The target is a bacterial protein, the cytotoxic translational repressor of a toxin-antitoxin stability system. The site is a largely helical surface where charged and polar side chains lie beside a hydrophobic patch.

Target sequence: MKVQTTGPFDKDYQSLPETVQAQAEKQLTTLLENPHHPSLRIKKIKGHPYVWEGRITKSYRFTFQIVGEVYLLRRIGTHDILKTP

Starting nanobody (VHH): QVQLQESGGGLVQPGGSLTLSCAASGYTSSIYIMGWFRQAPGKENEGVAAITILLGYTTYADSVKGRFTISRDNAKDTVYLRMNSLKPEDTAIYYCASIDPDSEDLDEYDYWGQGTQVTVSS

The two are predicted to dock like this:
């Protein structure tokens, strides 16, 4: 599996505090190594059948699609991103 | 533990170029962001550039944009700072540093190298 970013994800990511960026880097590495790791809390998003949610921290989430062997990263931020995943 | 070792500093003329390296050793799987900082005589420490290790996003201080480029070689656990169009104002001790993602302090770098001197003088 590989990761690929999107324009919205790039914008979201660059607005994060650096410590949250480091936490995101850690969780995305975990996603690539073991997508079933319990800290990721992967689940489907209601109303968006091809979009998944994963956990960065208590307060921060990311969203993605699985396209072939790629995790296509869509958004990252607080729970507000779940309104526009 | 993570250990950071800078190299590549030296004396260079104004307008010249220099590339710094920061090699990480020890528990390098815990390194997710690497940054370069500098401290000139009589001045406070300032951030120069940073790179995220997995996704490769970069940031730069306004004073170095267009002149400095940060890059990474993840196979070697090494980050580089390519410095072009050097000015006397760039004279400083340059430090590399890394963030611990498990730290409770936001926006603080937790691991630091010993520093390497860059002197820009005619």
């Amino acid at each position: 599996m590989k990761v690929q970013t999107t324009g919205p994800f790039d914008k979201d990511y660059q607005s994060l505090p650096e410590t949250v960026q480091a936490q995101a880097e850690k969780q995305l590495t975990t996603l690539l190594e073991n997508p079933h790791h319990p800290s990721l809390r992967i689940k489907k998003i209601k109303g968006h059948p091809y979009v998944w949610e994963g956990r960065i921290t208590k307060s921060y989430r990311f969203t993605f699609q699985i396209v072939g062997e790629v995790y296509l990263l869509r958004r990252i931020g607080t729970h507000d991103i779940l309104k526009t995943p | 533990q993570v250990q950071l070792q800078e190299s590549g500093g030296g004396l260079v003329q104004p307008g010249g170029s220099l590339t710094l390296s920061c090699a990480a050793s020890g528990y390098t799987s815990s390194i997710y962001i690497m940054g370069w900082f500098r401290q000139a005589p009589g001045k406070e420490n300032e951030g120069v550039a940073a790179i995220t290790i997995l996704l490769g996003y970069t940031t730069y201080a306004d004073s170095v944009k267009g002149r400095f480029t940060i890059s990474r070689d993840n196979a070697k656990d090494t980050v580089y700072l390519r410095m072009n169009s050097l000015k006397p104002e760039d004279t400083a001790i340059y430090y590399c540093a890394s963030i611990d993602p498990d730290s409770e302090d936001l926006d603080e770098y937790d691991y630091w190298g010993q520093g390497t001197q860059v002197t820009v003088s005619s």

Residues are numbered sequentially along each chain. All structures and effects on binding come from computation rather than experiment. Each round mutates the baseline, the best nanobody so far.

Problem 1. In the binder, Y32 of CDR1 lies against target A22, E25 and K26, while A50 of CDR2 only grazes target E18. What follows from Y to R at position 32 and A to H at position 50?

Solution. The pair is expected to reduce affinity greatly. No reliable binding pose emerges. Losing the aromatic ring against the helix may matter, but the two mutations cannot be separated.

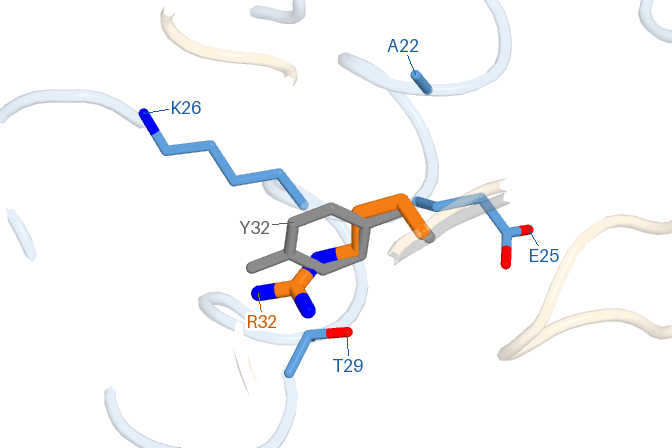
Y to R at position 32, with the old side chain gray, the new one orange, and target A22, E25, K26 and T29 blue. These views use one predicted model apiece and draw its polar contacts as dashes; some don't hold up in repeat predictions, and the text doesn't count them.

Problem 2. Binder L55 nestles among target F9, Y13, E25 and L28. In CDR3, I99 touches target E18 and A22, and D102 forms a salt bridge with target K26. How do L to Y at position 55, I to H at 99 and D to E at 102 fare?

Solution. A large loss of affinity is predicted, and the binder cannot be placed with confidence. Tyrosine may be too bulky for the hydrophobic space that leucine fills, though the other mutations could contribute.

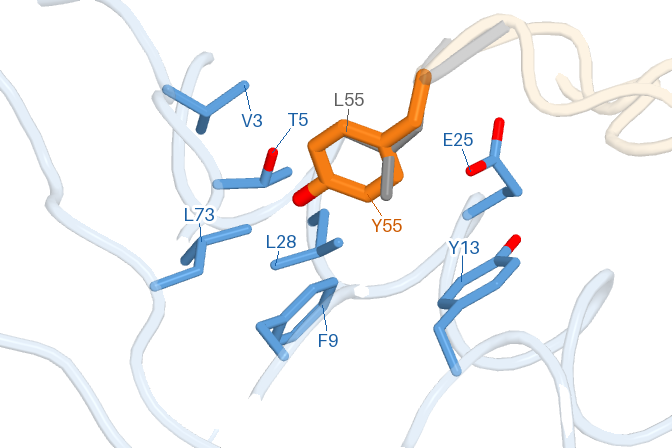
L to Y at position 55, overlaid on the earlier pose near target F9, Y13, E25 and L28.

Problem 3. Binder Y32 and L55 both rest against target E25 and its surroundings, while S103 brushes target T19. What about Y to N at position 32, L to G at 55 and S to V at 103?

Solution. These are expected to reduce affinity sharply. The pose is uncertain, but asparagine and glycine offer much less nonpolar surface, so lost packing is a plausible cause.

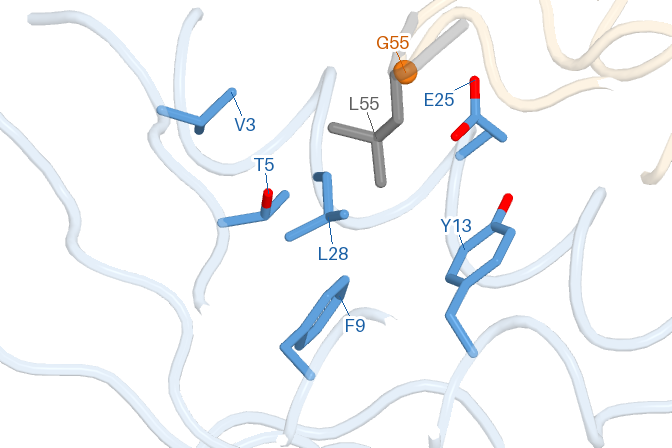
L to G at position 55, laid onto the earlier pose beside target F9, Y13 and L28.

Problem 4. Binder Y57 hydrogen-bonds to target D10 and leans on target Y13 and Q14. What if Y to R at position 57 joins Y to K at 32 and L to F at 55?

Solution. Predicted affinity falls steeply, with no dependable pose. Exchanging aromatic rings for flexible, charged chains while enlarging residue 55 may spoil the fit in several places.

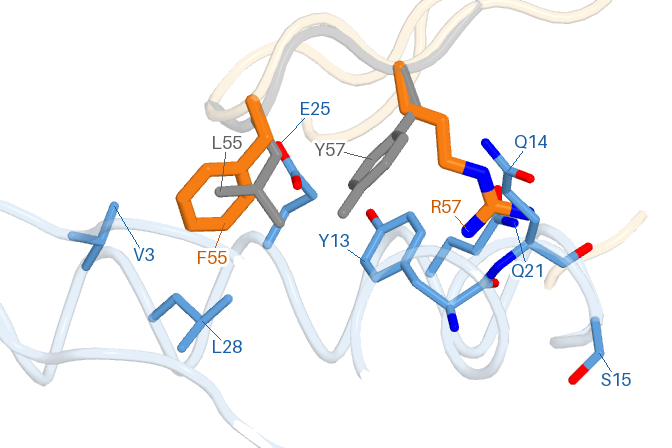
L to F at position 55 and Y to R at 57, overlaid on the earlier pose near target Y13, Q14, E25 and L28.

Problem 5. In CDR2, binder L54 touches target L28 and L32, and its backbone hydrogen-bonds to target E25. What does L to H at position 54 do alone?

Solution. It is expected to reduce affinity greatly, and no convincing complex forms in the model. In this sequence context, a polar ring apparently cannot replace leucine's hydrophobic contact.

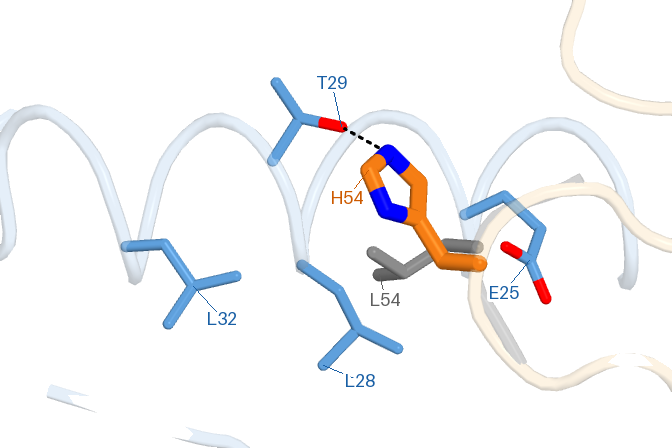
L to H at position 54, with target E25, L28, T29 and L32.

Problem 6. Like its neighbour L54, binder I53 makes a backbone hydrogen bond to target E25. How do I to R at position 53 and L to I at 54 compare with the baseline?

Solution. The pair is expected to reduce affinity. The backbone bonds survive, but I54 rests on target E25 instead of L28 and L32. Isoleucine branches closer to the backbone and probably reaches those leucines less well.

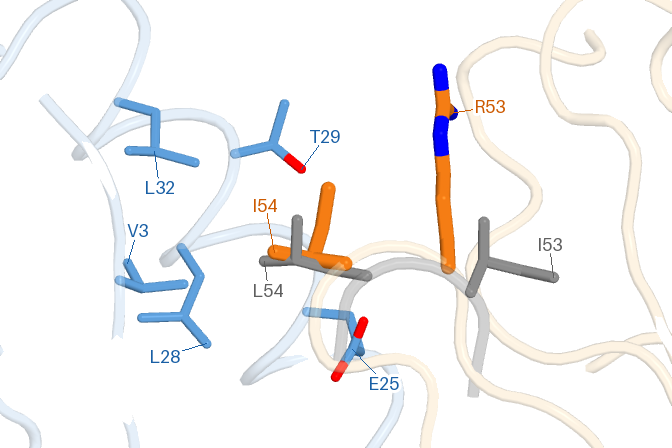
L to I at position 54 and I to R at 53, with target E25, L28 and L32.

Problem 7. Binder T52 sits against target Y13 and E25, and D105 skims target T19. What comes of T to N at position 52, L to V at 54 and D to Y at 105?

Solution. Much weaker binding is predicted, without a trustworthy pose. Valine may be too short to reach target L28 and L32, although this round does not isolate it.

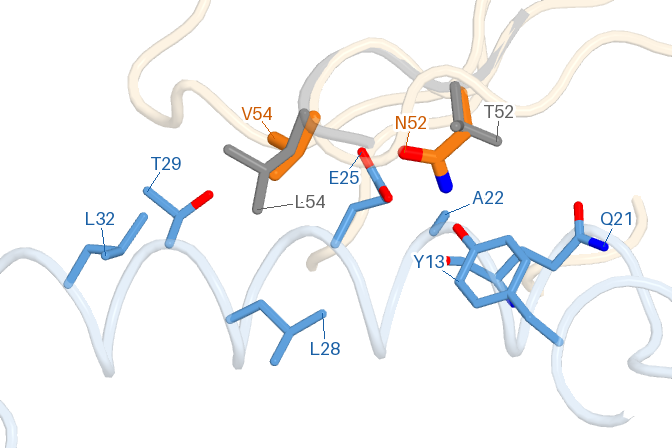
L to V at position 54 and T to N at 52, laid onto the earlier pose near target Y13, E25, L28 and L32.

Problem 8. Binder I33 and I99 both touch target E18 and A22. Binder D107 hydrogen-bonds to target E18 and T19, but brings its negative charge close to that of E18. What about I to R at position 33, I to V at 99 and D to S at 107?

Solution. Affinity is expected to stay about the same, so the baseline stands. R33 forms a salt bridge with target E18, while V99 and S107 make no lasting contact. Gains and losses, including several nearby, may cancel.

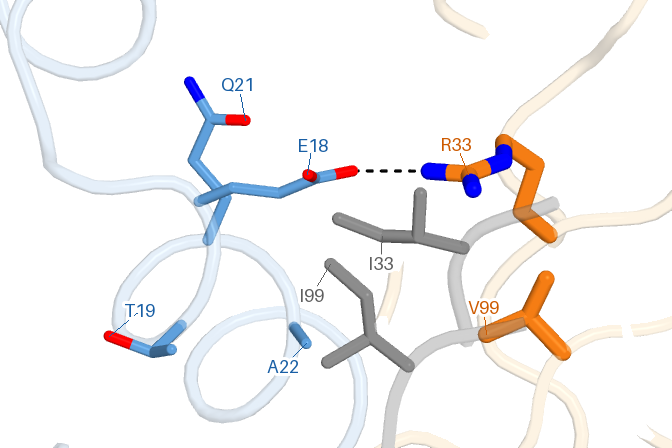
I to R at position 33 and I to V at 99, with target E18, T19, Q21 and A22.

Problem 9. The small side chain of binder A50 hardly reaches target E18. What does A to K at position 50 do?

Solution. This mutation is expected to enhance affinity and enters the baseline. K50 makes a salt bridge with target E18 and a hydrogen bond to target Q21. Lysine's length probably carries its positive charge across a gap that alanine leaves open.

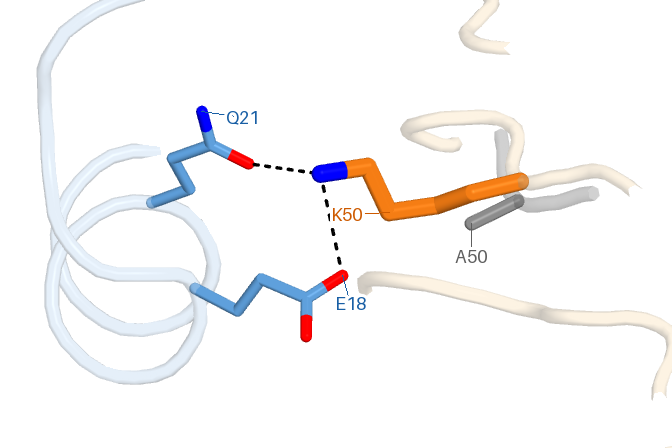
A to K at position 50, with target E18 and Q21.

Problem 10. With K50 in place, binder L54 still lies against target L28 and L32. How does L to H at position 54 fare here?

Solution. Once more it is expected to reduce affinity greatly, leaving the pose unresolved. K50 does not seem enough to accommodate histidine.

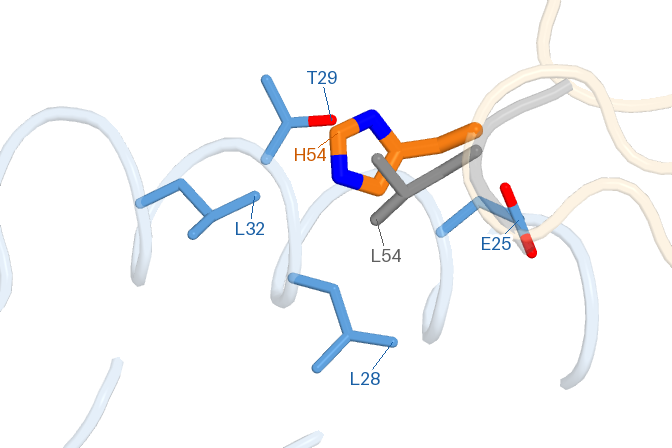
L to H at position 54, beside target E25, L28, T29 and L32.

Problem 11. Binder T52 still contacts target Y13 and E25. What happens when T to K at position 52 accompanies L to H at 54?

Solution. Modelled affinity drops far below the baseline. This lysine does not rescue histidine either, and without a credible pose the contacts cannot say why.

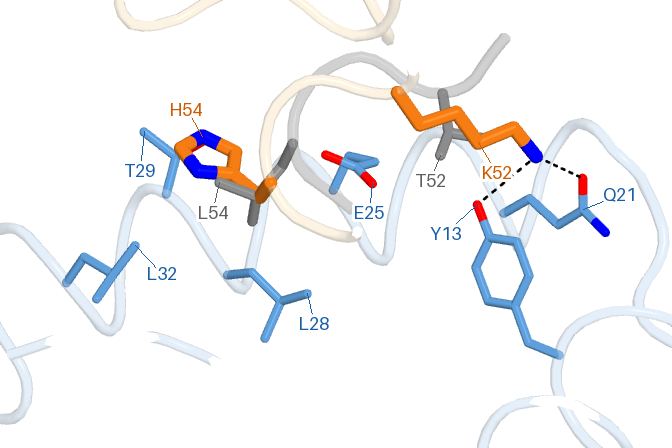
L to H at position 54 and T to K at 52, with target Y13, Q21, E25 and L28.

Problem 12. Binder I33 now touches target Q21 and A22, while the backbones of I53 and L54 bond to target E25. What follows from I to K at position 33, I to R at 53 and L to H at 54?

Solution. Together they are expected to enhance affinity, and all are carried forward. The pose shifts: K33 forms a salt bridge with target E18, and binder K50 loses its bonds to E18 and Q21. H54 keeps the backbone bond, fits against target L28, T29 and L32, and hydrogen-bonds to T29. R53 only brushes the surface. Binder Y32, T52 and D102 gain hydrogen bonds to target E18, E25 and Q23, respectively. The shift may give histidine a polar partner, but no single mutation can take the credit.

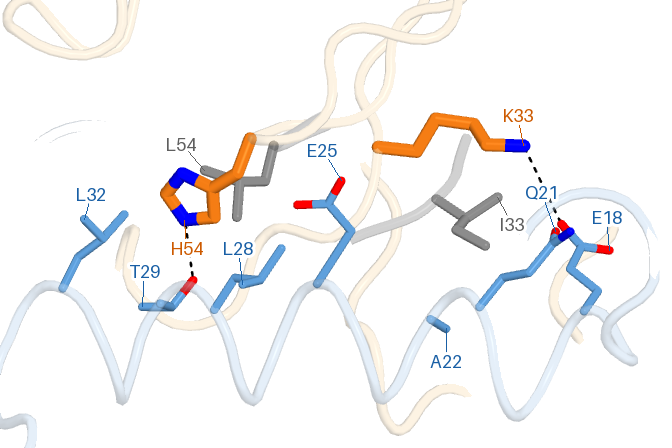
L to H at position 54 and I to K at 33, with target E18, E25, L28, T29 and L32.

Problem 13. Binder T52 now hydrogen-bonds to target E25, and binder D105 has no stable contact. What about T to K at position 52 and D to R at 105?

Solution. Predicted affinity rises, and both join the baseline. K52 hydrogen-bonds to target Y13 and Q21, R105 makes no lasting contact, and binder D107 no longer sits near the like charge of target E18. Given round 11, K52 may need the shifted pose. The added positive charge could also suit this site's acidic residues.

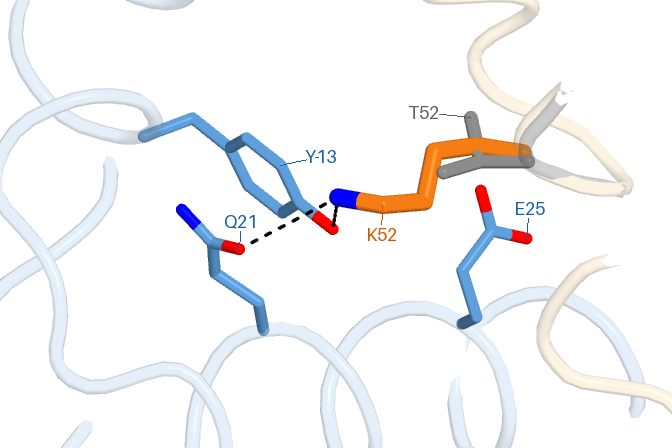
T to K at position 52, with target Y13, Q21 and E25.

Problem 14. Binder Y32 hydrogen-bonds to target E18 and covers Q21, A22 and E25. Binder P101 rests on target A22 and K26, with a backbone bond to Q23. How do Y to M at position 32 and P to M at 101 fare?

Solution. They are expected to reduce affinity severely, and the binder finds no reliable placement. Flexible methionines may lack the shape and rigidity that these rings supply.

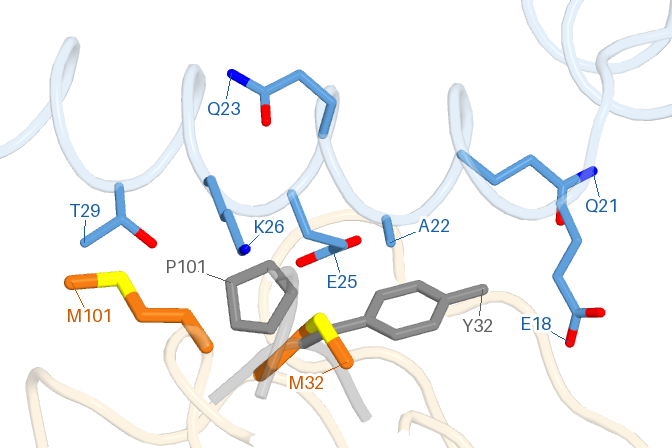
Y to M at position 32 and P to M at 101, with target E18, A22, Q23, E25 and K26.

Problem 15. Binder H54 contacts target L28, T29 and L32, while L106 in CDR3 lies across target E18, T19 and A22. What comes of H to Q at position 54 and L to A at 106?

Solution. A large reduction in affinity is expected. Q54 keeps the hydrogen bonds but loses target L32, A106 touches only target E18, and binder D102 stops packing against target K26. Preserving hydrogen bonds seems insufficient when the surrounding packing thins.

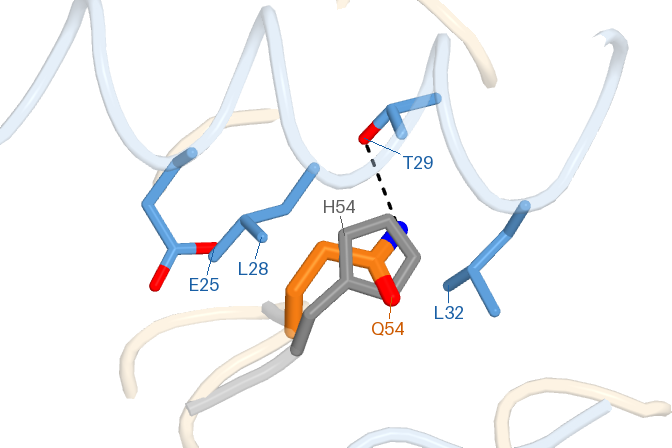
H to Q at position 54, with target E25, L28, T29 and L32.

Problem 16. Binder K52 bonds to target Y13 and Q21, and R53 grazes target E25 and T29. What about K to I at position 52 and R to Y at 53?

Solution. Computed affinity is far lower, and no pose is convincing. Isoleucine cannot make lysine's side-chain hydrogen bonds, and both mutations remove positive charge near target E25. Either could matter.

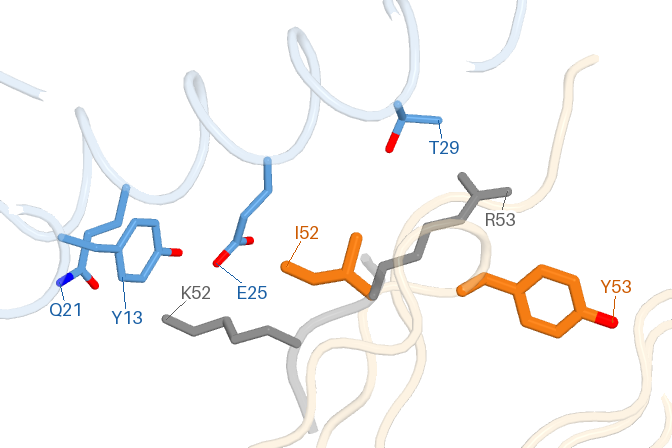
K to I at position 52 and R to Y at 53, with target Y13, Q21, E25 and T29.

Problem 17. Binder Y32 and H54 hydrogen-bond to target E18 and T29, respectively, while binder I99 now has no persistent contact. What follows from Y to F at position 32, H to I at 54 and I to V at 99?

Solution. The combination is expected to reduce affinity. F32 still covers the helix and I54 reaches target L28 and L32, but their side chains cannot hydrogen-bond. V99 stays out of steady contact, and binder D102 loses its packing on target K26. The missing polar bonds are a likely cause.

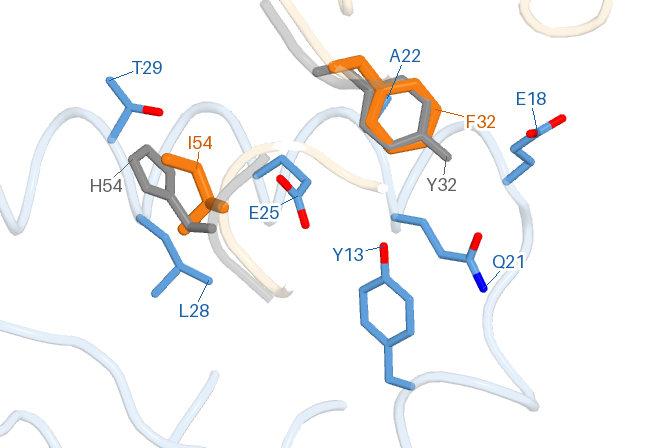
Y to F at position 32 and H to I at 54, with target E18, A22, E25, L28 and T29.

The best design is the baseline from round 13, predicted to bind far more strongly than the start. It carries I to K at position 33, A to K at 50, T to K at 52, I to R at 53, L to H at 54 and D to R at 105.

Final sequence: QVQLQESGGGLVQPGGSLTLSCAASGYTSSIYKMGWFRQAPGKENEGVAKIKRHLGYTTYADSVKGRFTISRDNAKDTVYLRMNSLKPEDTAIYYCASIDPDSERLDEYDYWGQGTQVTVSS

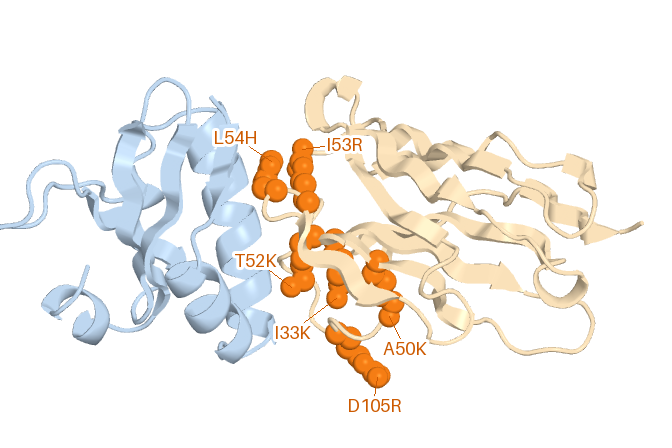
The whole final complex, with the target pale blue, the binder pale orange, and side chains that differ from the start as orange spheres.

The predictions favor a binder that combines close packing with well-placed polar groups. Target E18 suits a long, positive side chain, supplied first from binder position 50 and finally from 33. Binder Y32 provides both a ring against the helix and a hydroxyl for E18. In CDR2, the backbone at 54 and 55 holds target E25, L55 fills the patch around target F9, Y13 and L28, and Y57 bonds to target D10. Binder H54 and K52 add hydrogen bonds, but are favored only in designs that also carry K33 and R53; otherwise leucine is preferred at 54. In CDR3, P101 and L106 supply nonpolar packing, and acidic D102 pairs with target K26.

The predictions disfavor designs that replace binder Y32, enlarge or shrink L55, put isoleucine, valine or glutamine at 54, trim L106, or strip the positive charges from 52 and 53. These warnings come from combined mutations, so they apply most firmly to the combinations tried.